The target is a NifU C-terminal domain-containing protein of the NIF system for iron-sulfur cluster assembly; the sequence here may represent just one domain. Its binding site is largely helical, with a methionine-rich, nonpolar surface and several charged side chains.

Target sequence: MRERIEEVLEEIRPALAMHGGDIAFVGCDEATGVVKVRLQGACKGCPMSAITLKMGVEMALTDAVAGVTEVVAVEDEGA

Starting design, a 90-residue minibinder: SNMSKKELKQLRKDLEKQLDKLLKKNRKRIAKVLKAKGKKGEVKATLKRMKRVFLRTFKREPEKFGDAVEDGYTPKEIVMKYIDSQMPFV

Predicted complex (target, then binder):
Amino acid sequence: MRERIEEVLEEIRPALAMHGGDIAFVGCDEATGVVKVRLQGACKGCPMSAITLKMGVEMALTDAVAGVTEVVAVEDEGA
Amino acid sequence: SNMSKKELKQLRKDLEKQLDKLLKKNRKRIAKVLKAKGKKGEVKATLKRMKRVFLRTFKREPEKFGDAVEDGYTPKEIVMKYIDSQMPFV
């Protein structure tokens, strides 16, 4: 599951970069199909941009990776 | 957001109405993008998935949608921004 998720994330990374964002894999729960990601870059300052990019990542992963049911964006407390 | 549970329930209904309307209105645009990606047979399934992902995200993070409304976005504008943003990812 993780290898396939990371392949898909690499495929969409150019599209994320064109919108000023980036994405990091945080983890996945194979039993539930929940994938945790961290959205990074300029999209953090714009709530609608961040949530629509998160939904785009969920669209891509649920389509391409069997067993993925949901994507959750997590936030760092570092900035 | 400062929206009550009752206001968020109404917002969900308004968003779902706009989602149904605007996905239908944008069906040809979405089909053109899917055809260019070799996915021409996936239009109906893609529209269903777009609706499911949107409503699930609302269920999980309703306050973020309320924040957008408080910032001045209408339900129509929220849904259109979603549809426009999804074209690279369909």

All structures are computed, and every change in binding is a prediction drawn from the modelled interface, not a measurement. Each round edits the parent, the best binder so far.

Problem: Round 1 makes the edit F54E in the binder's helix 2. What follows when an aromatic ring becomes an acid?

Solution: The variant is predicted to bind about as well as the parent, which stays. Glutamate touches target M55 as phenylalanine does, perhaps through the nonpolar part of its side chain.

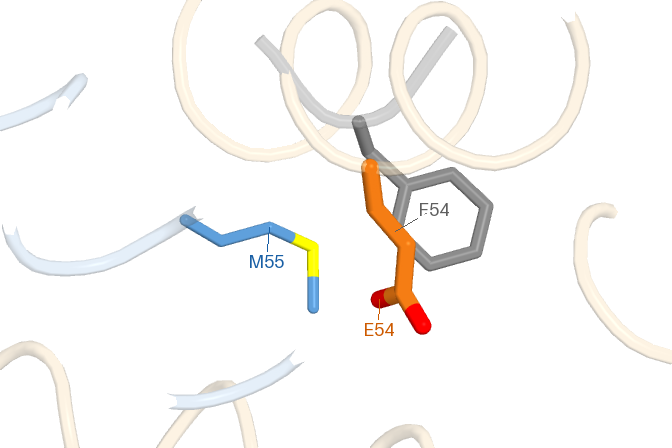
F54E beside target M55, with the old side chain gray, the new one orange and the target blue. These views use one predicted model apiece and draw its polar contacts as dashes; some don't hold up in repeat predictions, and the text doesn't count them.

Problem: Round 2 shortens an amide in helix 4. How does Q86N fare?

Solution: Predicted binding is essentially unchanged, and the edit is not kept. Both amides form hydrogen bonds to the target backbone at T52 and G56. Elsewhere, binder K64 loses contact with target I51.

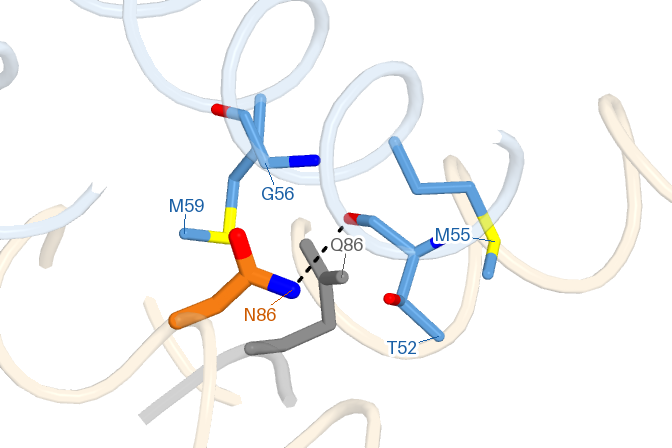
Q86N with target T52, M55, G56 and M59.

Problem: What does K39R, exchanging positive side chains in a binder loop, do in round 3?

Solution: It makes no clear difference to predicted binding, so lysine stays. Arginine preserves the salt bridge to target D63, while binder E61 picks up a contact with target I51.

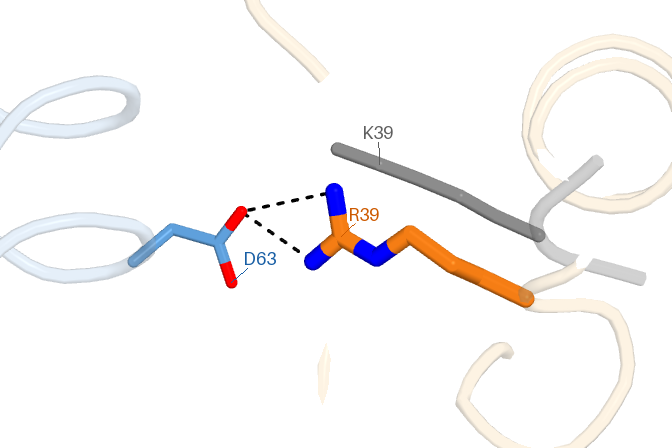
K39R and target D63.

Problem: Round 4 enlarges a small side chain in helix 3 with A68V. What is the effect?

Solution: This design is predicted to bind better and becomes the parent. Alanine touches only target M48, whereas valine reaches P47 too. Its extra methyl groups probably cover more of this nonpolar patch.

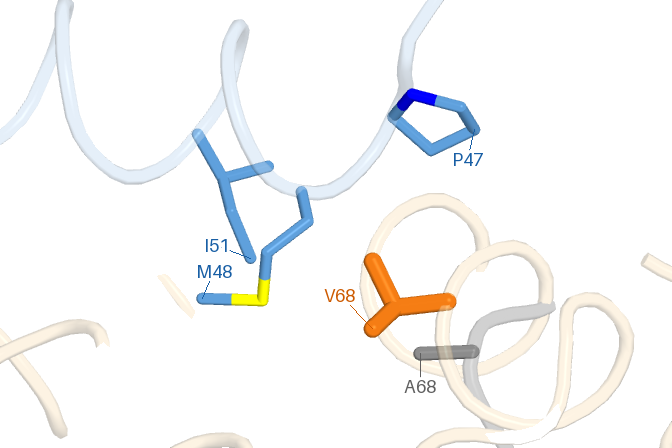
A68V with target P47, M48 and I51.

Problem: In round 5, E61V removes a negative charge from a binder loop. Does it matter?

Solution: The variant is predicted to bind better, so the parent now carries A68V and E61V. Glutamate only grazes target A73, and valine has no consistent target partner, so the contacts do not explain the gain.

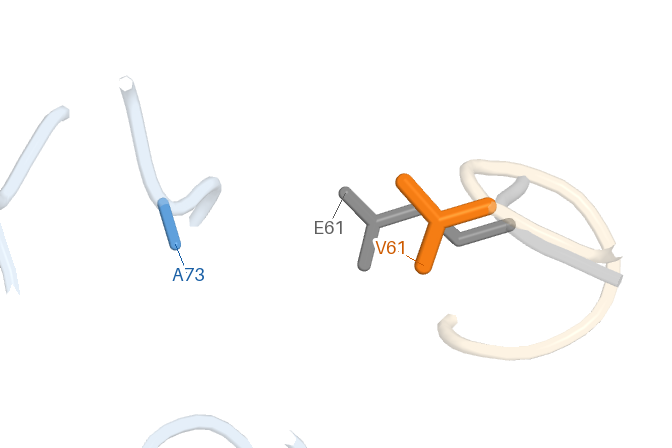
E61V shown with target A73.

Problem: Round 6 puts a small polar side chain in helix 4. What comes of F89N?

Solution: The design is predicted to bind far worse and is dropped. The parent's ring nestles among target I12, A15, L16 and G56; with asparagine, the binder cannot be placed reliably. This hydrophobic hollow likely needs a large nonpolar occupant.

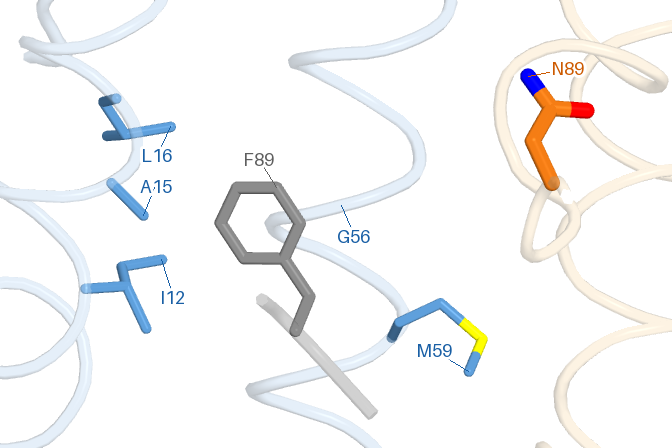
F89N, laid onto the parent's pose, with target I12, A15, L16, G56 and M59.

Problem: Round 7 returns to Q86N in helix 4. How does it behave in the present parent?

Solution: Predicted binding is again about level, and glutamine remains. Asparagine keeps the hydrogen bond to the backbone of target G56 but loses the one to T52, suggesting that the latter is dispensable.

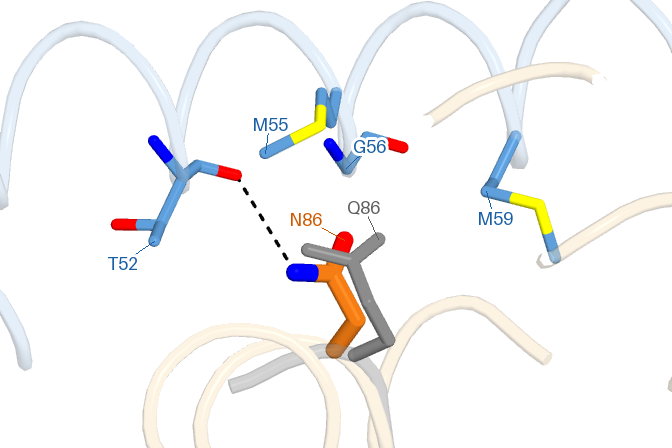
Q86N in this parent, with target T52, M55, G56 and M59.

Problem: What happens in round 8, when K39S makes that loop side chain short and neutral?

Solution: With serine, the binder is predicted to bind far worse, and the parent stands. The salt bridge to target D63 disappears, and binder E42 no longer sits near that like charge. Since arginine is tolerated, a long, positive side chain seems to be what counts.

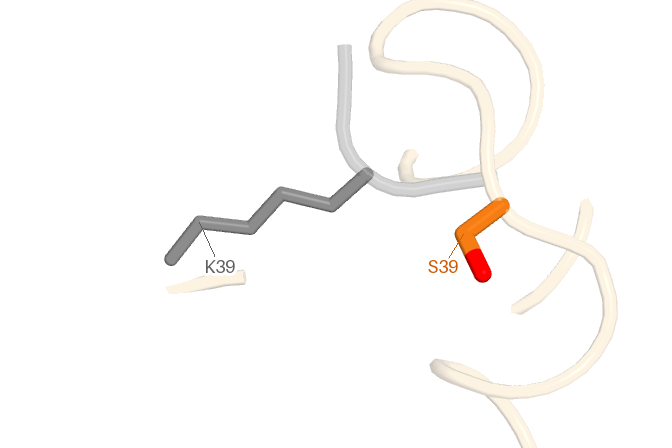
K39S, with the parent laid onto the new pose and no target residue near enough to draw.

Problem: Round 9 trades a ring in helix 4 for a flexible chain. How does Y82M compare?

Solution: It is predicted to bind much worse and is discarded. Methionine keeps tyrosine's contact with target M55 and adds M48, while binder S85 and Q86 gain contacts with target H19 and M55, respectively. However, binder R49 parts from target M59, and binder T57 loses its hydrogen bond and packing with target K54. The rigid ring may help keep helix 2 seated.

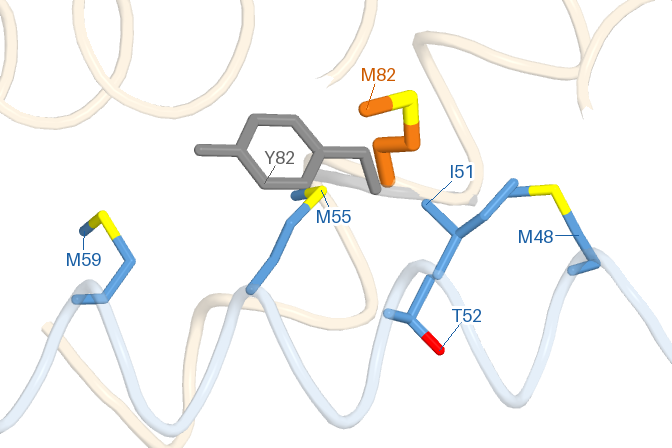
Y82M among target M48, I51, T52, M55 and M59.

Problem: F65D brings an acid into helix 3 in round 10. With what result?

Solution: The variant is predicted to bind far worse, so F65 stays. The ring rests against target I51, whereas aspartate, a poor match for a hydrocarbon surface, finds no lasting partner. Binder T57, D67 and Y73 also lose their packing against target K54, P47 and M48, respectively.

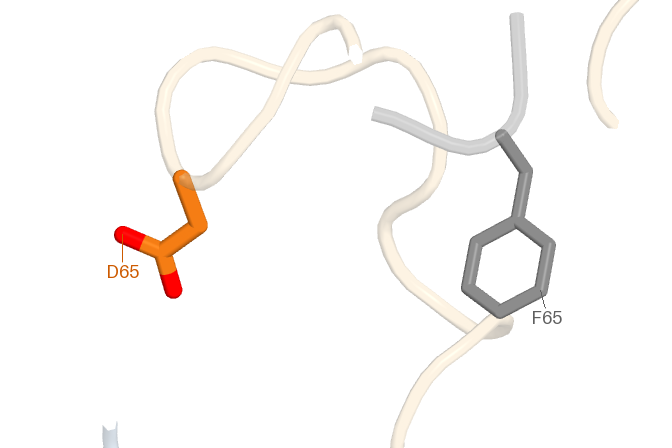
F65D, with the parent laid onto the new pose and no target residue close enough to show.

Problem: Round 11 tries a branched hydrophobic side chain in helix 2. What does F54I do?

Solution: Predicted binding is far worse, and the edit is set aside. Phenylalanine lies against target M55, but the variant's placement is too uncertain to read contacts from. Hydrophobicity alone is apparently not enough here.

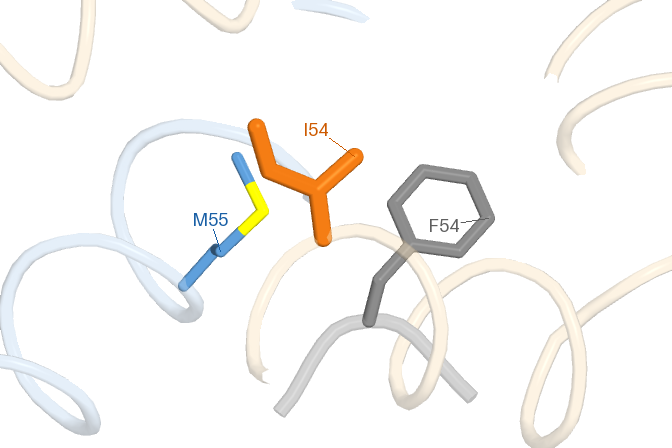
F54I with target M55.

Problem: And what of F54Y, which adds a hydroxyl to the same ring in round 12?

Solution: This too is predicted to bind far worse, leaving the parent in place. Tyrosine still meets target M55, and binder K64 gains target I51, but packing against target K54, P47 and M48 is lost as in round 10. Polarity is no simple explanation, since glutamate is tolerated in round 1. That round has a different parent, so context may matter.

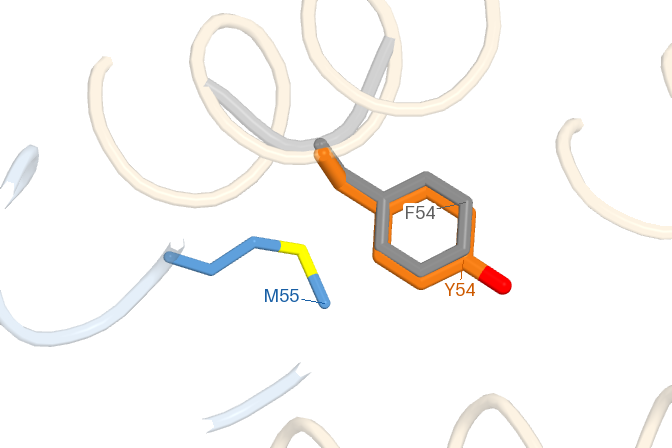
F54Y with target M55.

Problem: Round 13 places a bulky aromatic in helix 4. How does K81W turn out?

Solution: The design is predicted to bind much worse and is not kept. Lysine touches target M48; tryptophan also reaches C46, P47 and T52, and binder K64 meets target I51. Yet binder T57, D67 and Y73 again lose their packing, so the large ring may be nudging the interface out of position.

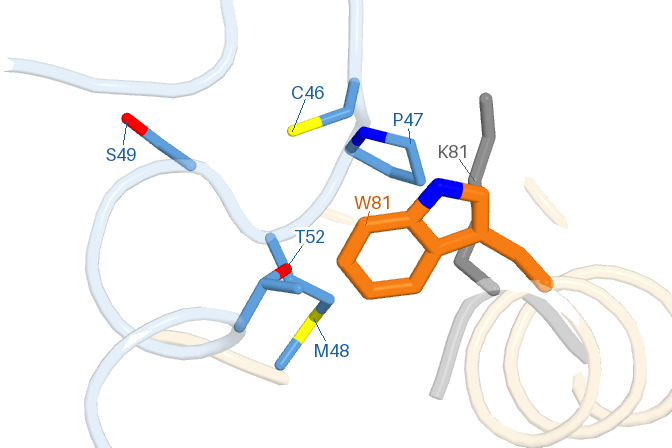
K81W with target C46, P47, M48, S49 and T52.

Problem: In round 14, V53I adds one carbon to a side chain in helix 2. What changes?

Solution: The two designs are predicted to bind about equally, so valine stays. Either residue contacts target M55, E58 and M59. New contacts from binder Q86 to target M55 and binder F89 to target M59 bring no evident benefit.

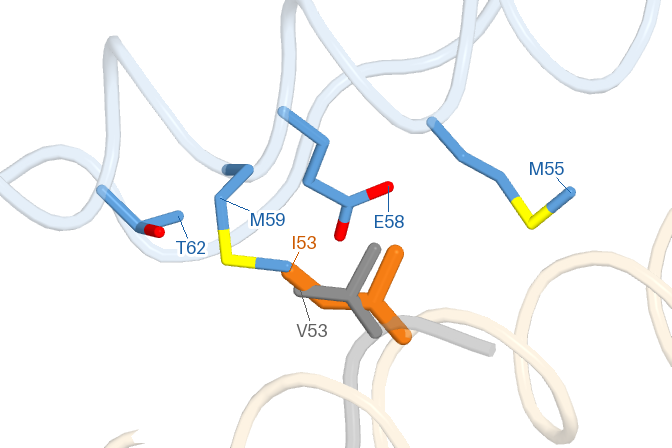
V53I with target M55, E58, M59 and T62.

Problem: Round 15 introduces a negative charge into helix 4. How does S85D do?

Solution: It is predicted to bind worse, and serine is retained. Both residues touch target T52, and aspartate adds a hydrogen bond to it. The binder gains other contacts with target I51, T52 and L53 but loses packing against K54 and P47. Partly burying a charge may cost more than the hydrogen bond repays.

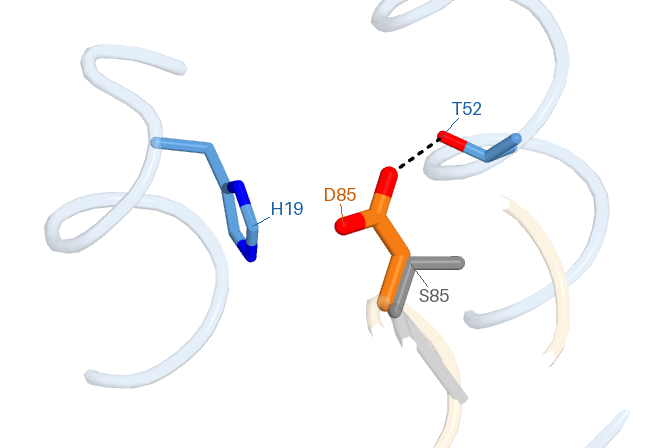
S85D with target H19 and T52.

Problem: Round 16 introduces a negative charge further along helix 4. How does P88D do?

Solution: The variant is predicted to bind better, and the edit is kept. Proline only brushes target A15, while aspartate forms a hydrogen bond with target H19. Histidine is a natural partner for a carboxylate, which plausibly accounts for the gain.

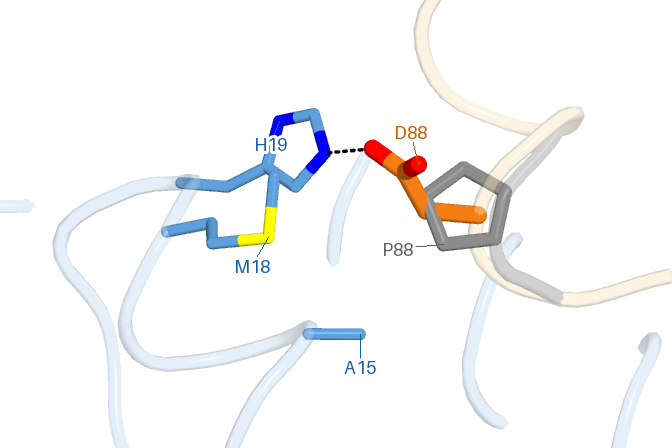
P88D with target A15, M18 and H19.

The best design overall combines E61V, A68V and P88D. It is predicted to bind far better than the starting design, and its interface is modelled with confidence.

Final sequence: SNMSKKELKQLRKDLEKQLDKLLKKNRKRIAKVLKAKGKKGEVKATLKRMKRVFLRTFKRVPEKFGDVVEDGYTPKEIVMKYIDSQMDFV

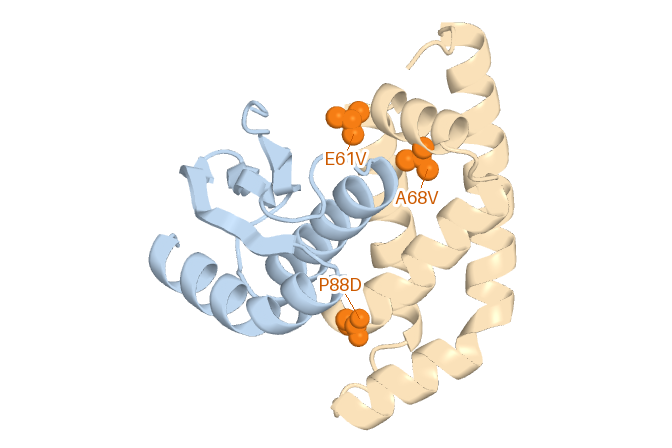
The final complex, with the target pale blue, the binder pale orange and the side chains changed from the start as orange spheres.

For this target, the predictions favor an aromatic core on the binder: F89 in the hollow around target I12, A15 and L16, F65 against target I51, and F54 and Y82 against target M55. Position 54 accepts glutamate in the starting design, but neither isoleucine nor tyrosine later. Valine at 68 suits target P47 and M48, and valine beats glutamate at 61 for unclear reasons.

Among polar contacts, they favor lysine or arginine at binder position 39 for target D63, and aspartate at 88 for target H19. Either amide serves at binder position 86, as does valine or isoleucine at 53. They argue against removing the rings at 65, 82 and 89, and against tryptophan at 81 or aspartate at 85, where added local contacts come with lost packing elsewhere.